How does a small protein grip a surface that is rich in positive charge yet has greasy patches to cover? This site on the ribonuclease P protein component from Bacillales offers a sheet and an adjoining helix with exposed nonpolar side chains, bordered by lysines and arginines. The binder is a 72-residue miniprotein with an N-terminal loop and two helices. All structures and binding effects described here are computed, and none has been measured.

Target sequence: MMKKRYRIKKEKDFKLMFKRGKSYANRQFVVYLRQNDEIPHLRLGISVSKRLGNAVKRNQIKRRIRAFYQLHKTELKPREYVVIARNPVKDMNYHEMEKSLLHVLKIAKCIK

Starting binder: MPEFKFDLGKPFSPEQKAEYRKLSREYRVYTRRLENAPDGPERERREMERFLDATDRFVSKVYALADEAAAQ

The predicted pose of the binder on its target:
């Protein structure tokens, strides 16, 4: 669904985000973000701990977060984002995830 | 202070701010461990998992402080 150029996949890029990014949280998600004026679109990385489930479950969570960003990308500021799913996410449906993601992104002032 | 921002109901008291700063320092240890884990994919993956677990615990403890403030 989301094109590869819009993804953060390299471990060094995750480490840089965790070192240098500003972080925002609600009860379900943590979002690290960095401004990057050289990129005209958002970039998204996703971290899901093994505590949230097996590989099938973790990939389902990742796909839902990517679907959320694809649906809302014109509403979001073009920044680099790393989303960490917290343990409560394992029991959430897409609609619950969407509401929580919009909430934490509002805290982070990422909504246009 | 590191820029972890939360949707908290009430402002923290000075004592709660001090506890938050202690929790934040403990959390930053895991960030540094992840940064300094250079020796191959297995060790890096282990430190990443420890960092993710520490992140979840840190956020949980911050909301526990917020729940205490709201109960007063």
């Amino acid at each position: 669904m989301m094109k590869k150029r819009y993804r953060i996949k390299k471990e060094k890029d995750f480490k840089l985000m965790f070192k240098r990014g500003k972080s925002y949280a609600n009860r379900q998600f943590v979002v690290y973000l960095r401004q990057n004026d050289e990129i005209p679109h958002l970039r998204l990385g996703i971290s899901v701990s093994k505590r949230l489930g097996n590989a099938v479950k973790r990939n389902q969570i990742k796909r839902r977060i990517r679907a959320f960003y694809q649906l809302h990308k014109t509403e979001l500021k073009p920044r680099e984002y790393v989303v960490i799913a917290r343990n409560p996410v394992k029991d959430m449906n897409y609609h619950e995830m969407e509401k929580s993601l919009l909430h934490v992104l509002k805290i982070a002032k990422c909504i246009k | 202070m590191p820029e972890f921002k939360f949707d908290l109901g009430k402002p923290f008291s000075p004592e709660q701010k001090a506890e938050y700063r202690k929790l934040s320092r403990e959390y930053r240890v895991y960030t540094r461990r992840l940064e300094n884990a250079p020796d191959g994919p297995e060790r890096e993956r282990r430190e990443m998992e420890r960092f993710l677990d520490a992140t979840d615990r840190f956020v949980s403890k911050v909301y526990a402080l917020a729940d205490e403030a709201a109960a007063q």

Each step places mutations in the incumbent, the best binder so far, and is judged against it.

## Step 1: Asp7 and Tyr63

What happens with phenylalanine in place of Asp7 and glutamine in place of Tyr63? Predicted affinity decreases. Loop residue Asp7 hydrogen-bonds to target His103 and touches Ile107, whereas phenylalanine finds no lasting partner. On helix 2, Tyr63 lies against target Asn26 and Arg27; glutamine instead bonds to target Asn54 in an altered pose. Either loss could be responsible.

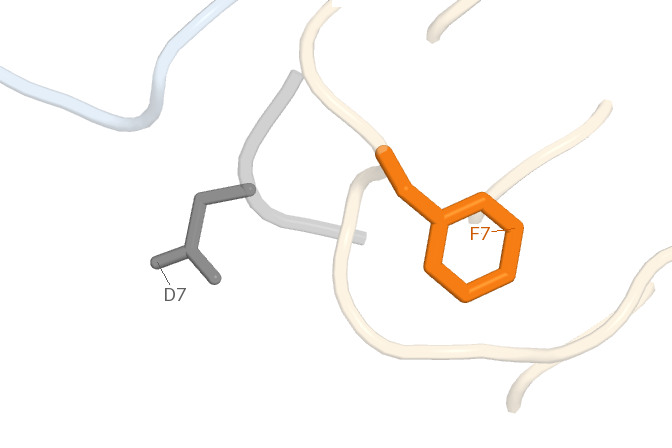
Phenylalanine (new, orange) in place of Asp7 (old, gray), with the old binder overlaid on the new pose and no target residue (blue elsewhere) near enough to draw. These views use one predicted model apiece and draw its polar contacts as dashes; the text goes by what most predictions agree on, which may be fewer bonds.

## Step 2: Glu3 and Tyr63

How does glutamine in place of Glu3 fare with valine in place of Tyr63? This variant is expected to be a much weaker binder. It docks differently, losing both Glu3's backbone hydrogen bond to target Ser23 and the tyrosine's packing. Neither new residue holds a contact.

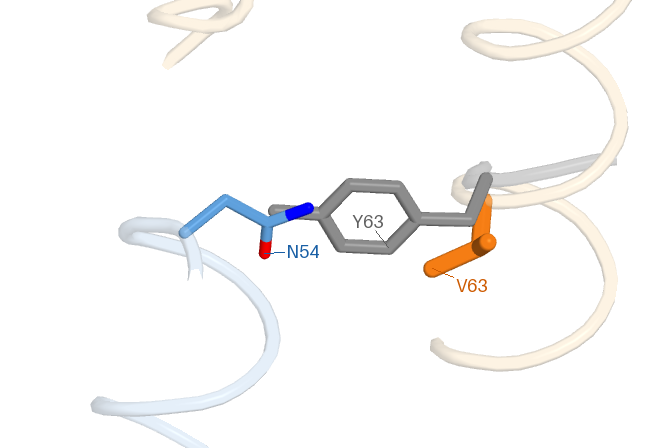
Valine in place of Tyr63 near target Asn54, with the old binder overlaid on the new pose.

## Step 3: Asp67

What does leucine in place of Asp67, late in helix 2, do? Predicted affinity decreases sharply. Aspartate forms a salt bridge with target Arg27, which leucine cannot, and the variant has no reliable docking arrangement. That charge pair may anchor this end of the helix.

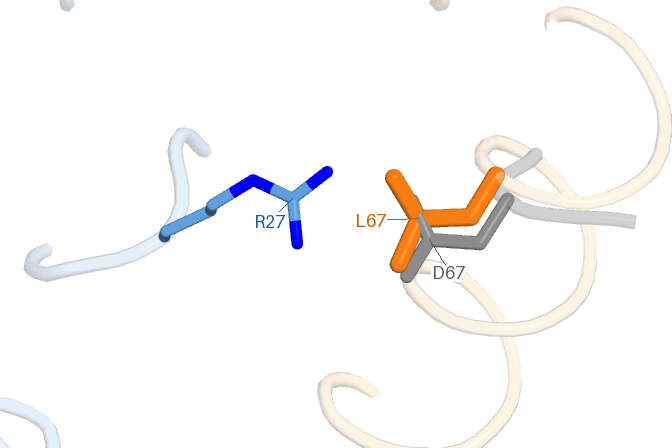
Leucine in place of Asp67, overlaid on the earlier pose beside target Arg27.

## Step 4: Glu49 and Asp56

What follows from valine in place of Glu49 and threonine in place of Asp56, both on helix 2? The pair is predicted to be neutral and is not kept. Hydrogen bonds to target Ser49, Lys50 and Asn87 disappear, along with salt bridges to Arg86 and, from binder Asp53, to Arg51. New packing may compensate: binder Met48 reaches target Phe14 and Lys15, and binder Phe51 meets target Tyr32.

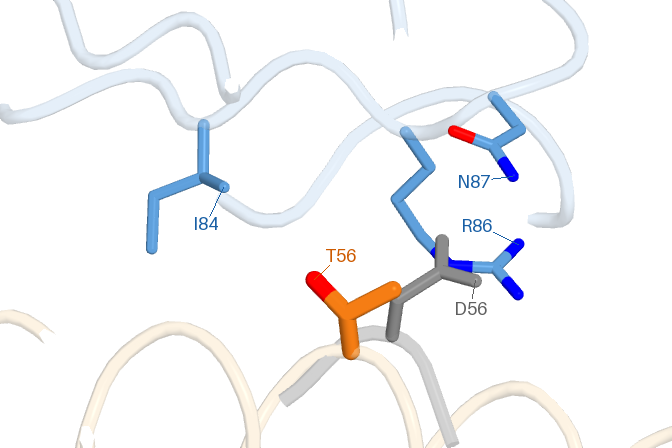
Threonine in place of Asp56, with target Ile84, Arg86 and Asn87.

## Step 5: Val59

Does alanine in place of Val59, on helix 2, make a difference? Predicted affinity hardly moves, so valine stays. Valine touches target Ala25 and Arg86, while the shorter alanine reaches only Arg86, suggesting that this Ala25 contact contributes little.

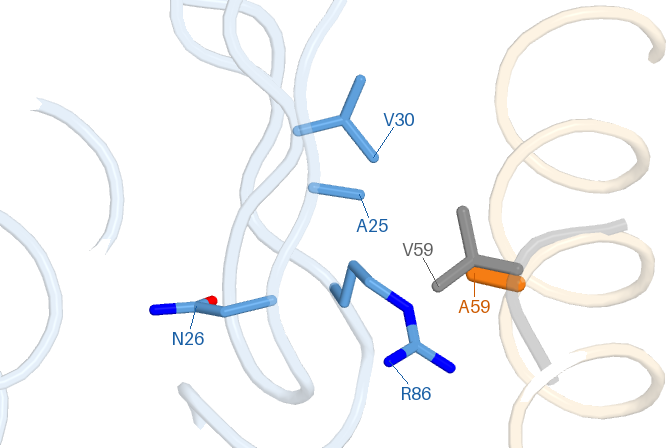
Alanine in place of Val59, with target Ala25, Asn26, Val30 and Arg86.

## Step 6: Phe4

What is the effect of asparagine in place of Phe4, in the N-terminal loop? It is predicted to be strongly deleterious. The ring covers Ser23, Ala25 and Val30 on the target's sheet, but the small, polar asparagine makes no stable contact. Binder Lys5 also loses its backbone bond to target Ser23, so a nonpolar side chain here probably holds the loop against the sheet.

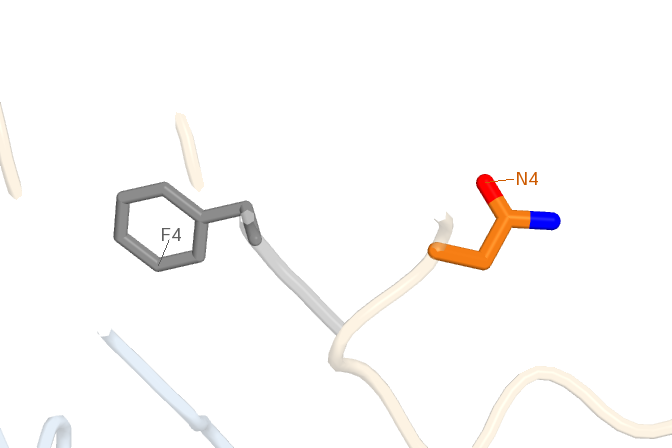
Asparagine in place of Phe4, with the old binder overlaid on the new pose and no target residue near enough to draw.

## Step 7: Glu44 and Tyr63

What about leucine in place of Glu44 with glycine in place of Tyr63? The variant is far inferior by the score, and cannot be placed reliably on the target. The mutations remove the acid that pairs with target Lys15 and the ring that covers Asn26 and Arg27. Glycine may also loosen helix 2, but these effects cannot be separated.

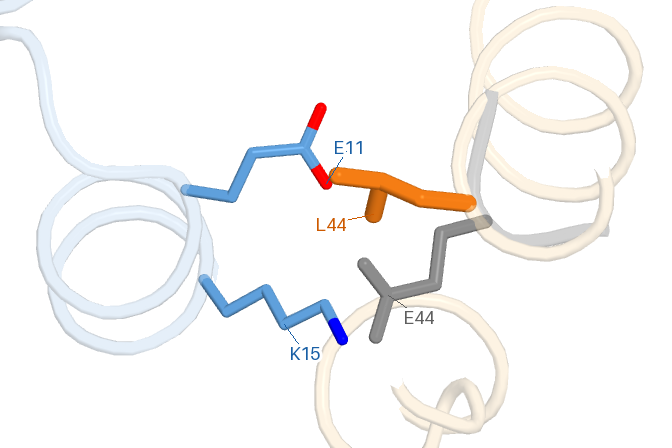
Leucine in place of Glu44, overlaid on the earlier pose beside target Glu11 and Lys15.

## Step 8: Asp67

How does glutamine in place of Asp67 compare? It is predicted to bind much more weakly, with no dependable pose. Glutamine can hydrogen-bond but cannot form the salt bridge to target Arg27. Taken with leucine in step 3, this suggests that the position needs the negative charge itself.

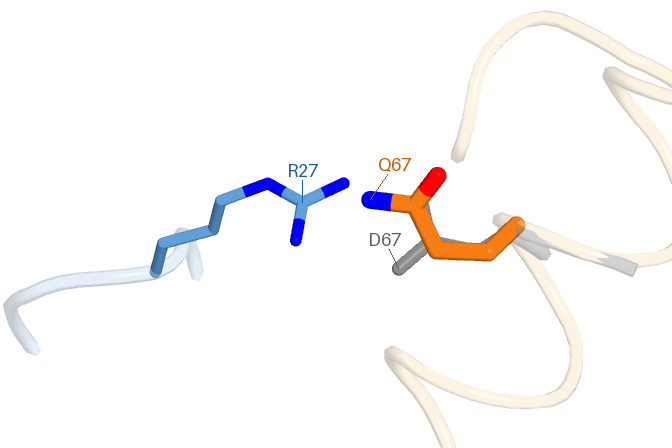
Glutamine in place of Asp67, overlaid on the earlier pose beside target Arg27.

## Step 9: Val59 and Ser60

What comes of glutamine in place of Val59 and aspartate in place of Ser60? A large decrease in predicted affinity follows. Aspartate trades serine's hydrogen bond to target Arg86 for salt bridges with Arg51 and Arg86, while glutamine touches target Val30 instead of Ala25. However, binder Phe4 leaves target Ala25, and binder Glu49 loses its hydrogen bonds. The added charge pairs apparently cannot repay this disturbance.

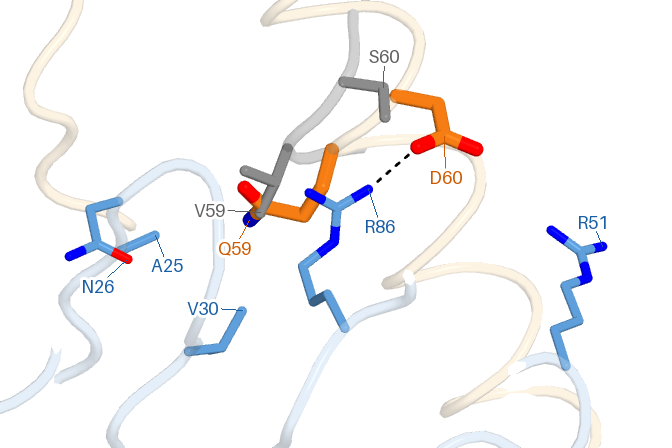
Glutamine in place of Val59 and aspartate in place of Ser60, with target Ala25, Val30, Arg51 and Arg86.

## Step 10: Glu44

What does tyrosine in place of Glu44, early in helix 2, do? Predicted affinity increases greatly, and this variant becomes the incumbent. Glutamate pairs with target Lys15 but sits near the like-charged Glu11. Tyrosine lies against both, plausibly relieving repulsion while covering more surface. Binder Ala37 gains a backbone bond to Lys15 and binder Met48 reaches target Phe14, although binder Leu34 parts from Lys15.

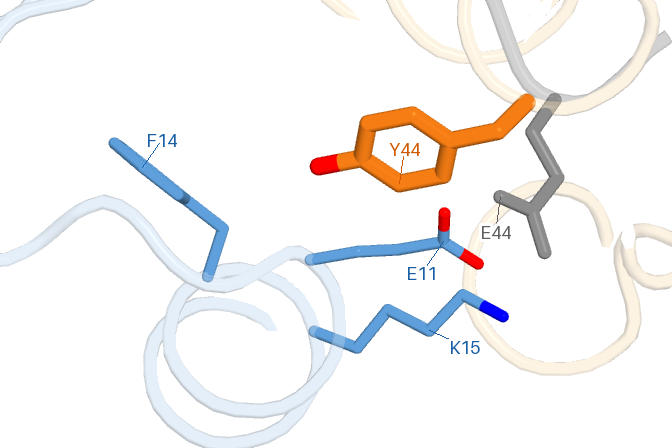
Tyrosine in place of Glu44, with target Glu11, Phe14 and Lys15.

## Step 11: Tyr44 and Leu52

How does arginine in place of Tyr44 fare with tyrosine in place of Leu52? The result is expected to be a weaker binder. Arginine forms a salt bridge with target Glu11 but gives up Lys15, which also loses its bond to binder Ala37. Midway along helix 2, Leu52 rests on target Ser47, Ser49 and Ile84; tyrosine leaves Ser49, reaches Phe18 and hydrogen-bonds to Ser47. Either mutation could carry the cost.

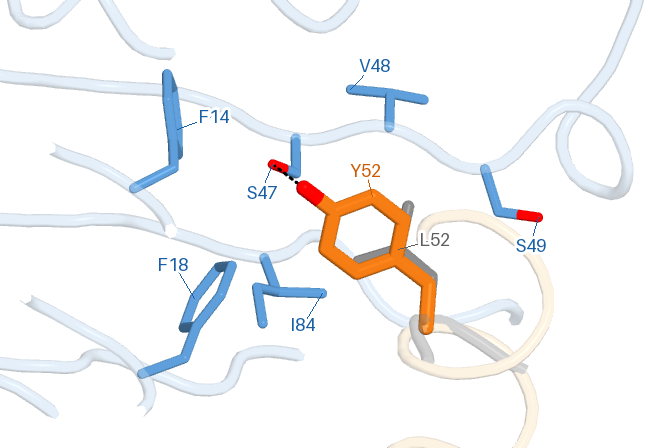
Tyrosine in place of Leu52, with target Phe18, Ser47, Ser49 and Ile84.

## Step 12: Leu52

And phenylalanine in place of Leu52, alone? It is predicted to be highly deleterious. Like tyrosine, it exchanges target Ser49 for Phe18. Farther away, binder Glu35 loses target Lys19, and binder Ala37 loses Lys15. A ring may be too bulky here, shifting how the binder sits against the target's helix.

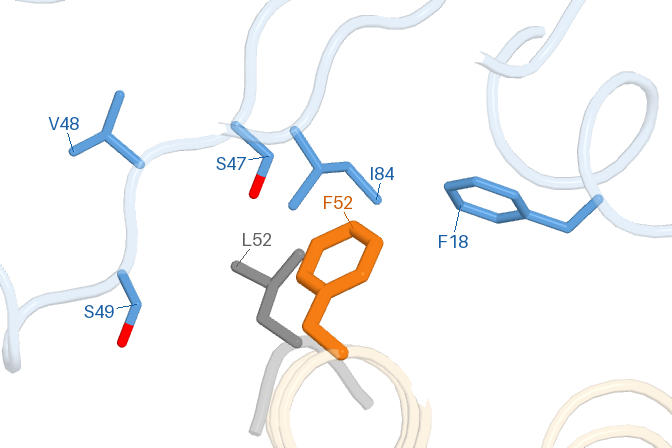
Phenylalanine in place of Leu52, with target Phe18, Ser47, Ser49 and Ile84.

## Step 13: Phe4 and Lys22

What happens with isoleucine in place of Phe4 and arginine in place of Lys22? The variant is about level by the score, and neither mutation is adopted at this step. Isoleucine keeps the ring's contacts with target Ser23, Tyr24 and Ala25, though not Val30, so nonpolar bulk seems to matter more than aromaticity. Position 22, on helix 1, has no persistent target partner either way.

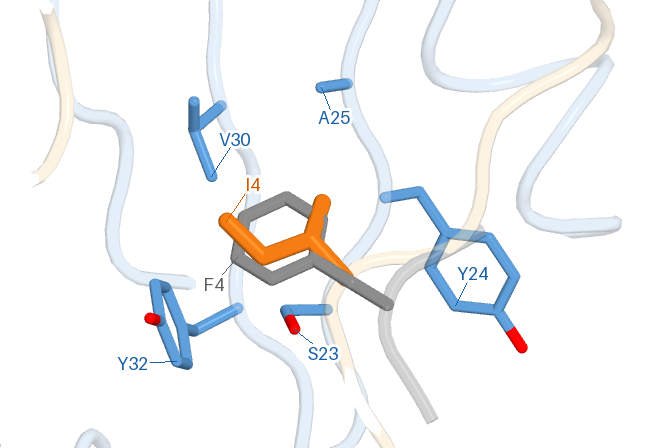
Isoleucine in place of Phe4, with target Ser23, Tyr24, Ala25 and Val30.

## Step 14: Glu3 and Asp7

What follows from aspartate in place of Glu3 and leucine in place of Asp7? This design is predicted to bind more weakly. Glu3 only grazes target Ser23 in the incumbent, whereas Asp3 bonds to it backbone to backbone and touches Tyr24. Leucine loses target His103 and Ile107, and binder Phe4 and Lys5 both release Ser23. The loop appears to slip along the strand into a less favorable alignment.

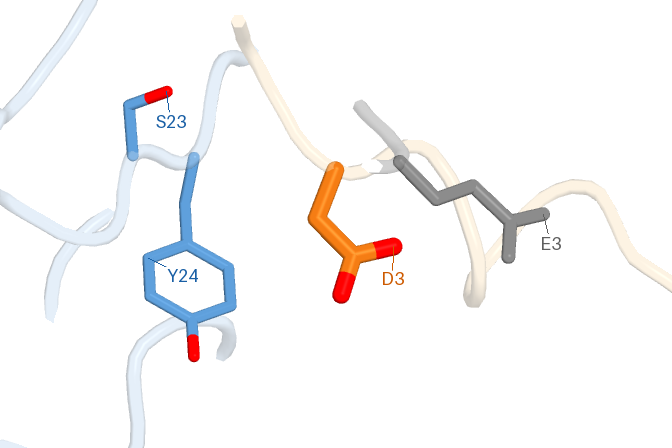
Aspartate in place of Glu3 near target Ser23 and Tyr24, with the old binder overlaid on the new pose.

## Step 15: Asp56

How does glutamate in place of Asp56 compare? It is predicted to be neutral, and aspartate stays. The longer acid retains the salt bridge to target Arg86 and the bond to Asn87's backbone, which may explain why losing aspartate's other hydrogen bonds costs so little.

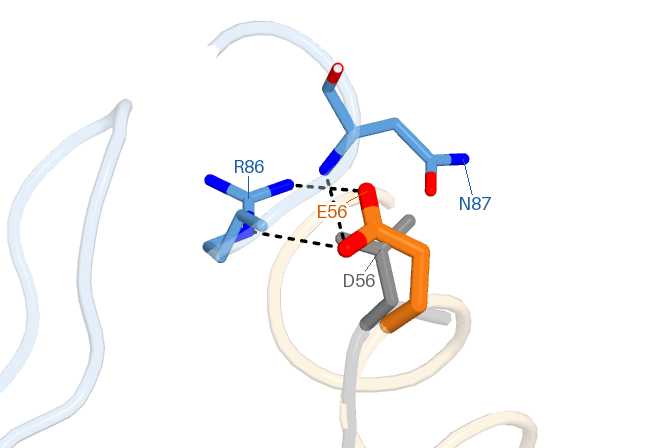
Glutamate in place of Asp56, with target Arg86 and Asn87.

## Step 16: Glu49 and Val59

What about glutamine in place of Glu49 with glutamate in place of Val59? Predicted affinity decreases steeply, and no trustworthy pose emerges. Binder Glu49 ordinarily bonds to target Ser49 and Lys50, while Val59 touches target Ala25 and Arg86. Burying a charge beside Ala25 could be costly, but without a pose the cause stays unresolved.

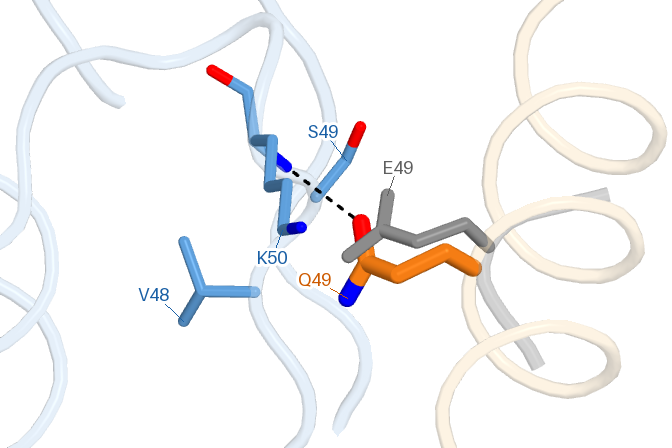
Glutamine in place of Glu49, with target Val48, Ser49 and Lys50.

## Step 17: Phe4 and Glu35

What comes of isoleucine in place of Phe4 and leucine in place of Glu35? The variant is predicted to bind more tightly, and both mutations join Tyr44 in the incumbent. Isoleucine again covers target Ser23, Tyr24 and Ala25. On helix 1, leucine gives up glutamate's salt bridge to target Lys19 but touches both Lys15 and Lys19, whose long hydrocarbon stems can suit a nonpolar partner. Step 13 points to leucine as the likelier contributor, though it is never tested alone.

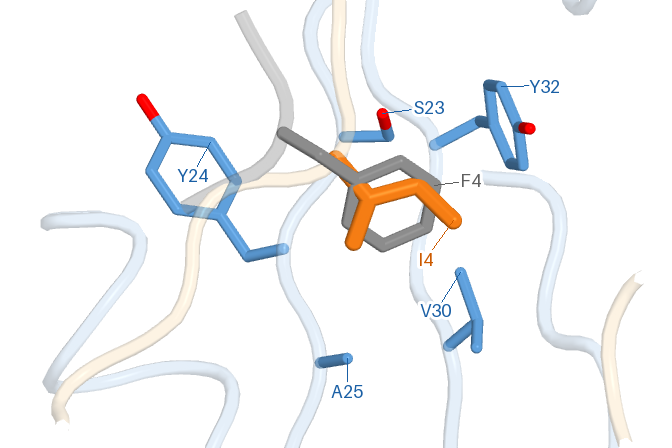
Isoleucine in place of Phe4, with target Ser23, Tyr24, Ala25 and Val30.

## Step 18: Gly40 and Val59

What is the effect of tyrosine in place of both Gly40 and Val59? The variant is inferior by the score. Between the helices, Gly40 brushes target Glu11, while tyrosine finds no steady partner. Tyr59 adds target Val30 to valine's contacts, but binder Ile4 loses its packing on the sheet, perhaps crowded out by the ring.

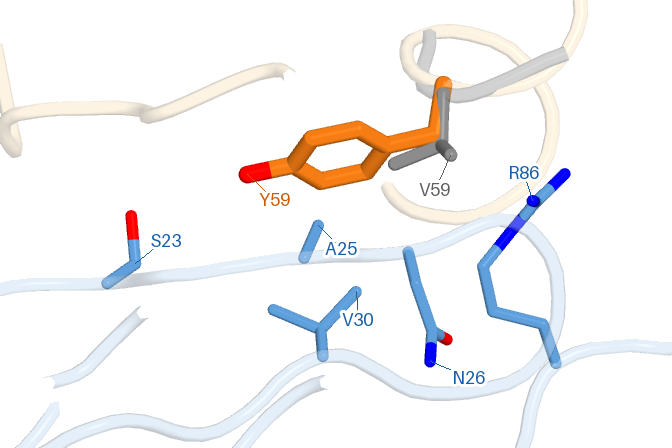
Tyrosine in place of Val59, with target Ser23, Ala25, Val30 and Arg86.

## What this target wants

The best design is that of step 17, carrying Ile4, Leu35 and Tyr44, and it is expected to be a far stronger binder than the start.

Final binder: MPEIKFDLGKPFSPEQKAEYRKLSREYRVYTRRLLNAPDGPERYRREMERFLDATDRFVSKVYALADEAAAQ

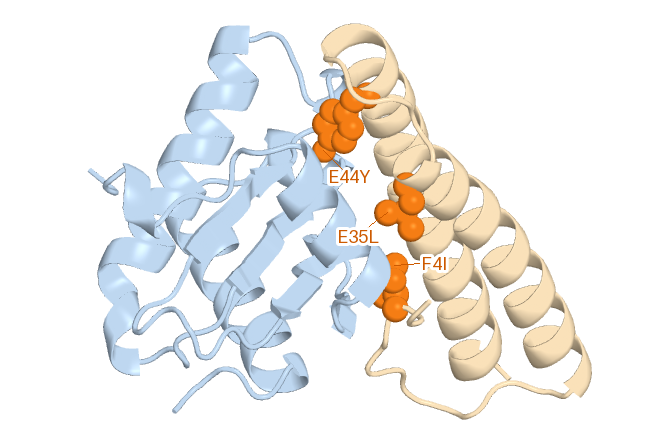
The final complex, with the target pale blue, the binder pale orange and side chains that differ from the start as orange spheres.

The predictions favor a substantial nonpolar side chain, isoleucine or phenylalanine, at binder position 4, with Lys5's backbone paired to the target strand at Ser23 and Ala25. Against target Glu11, Lys15 and Lys19, they favor uncharged packing from tyrosine at 44 and probably leucine at 35. Binder Leu34, Met48 and Phe51 cover target Phe18 in the final model, though none is varied.

Negative charge appears most valuable at binder position 67, opposite target Arg27, while either acid serves at 56, opposite Arg86. The predictions prefer leucine at 52 and a small nonpolar residue at 59. They argue against a small polar residue at 4, an uncharged one at 67 and a ring at 52. Less certainly, since the evidence comes from paired mutations, they also disfavor large or polar side chains at 59 and the replacement of binder Asp7 or Tyr63.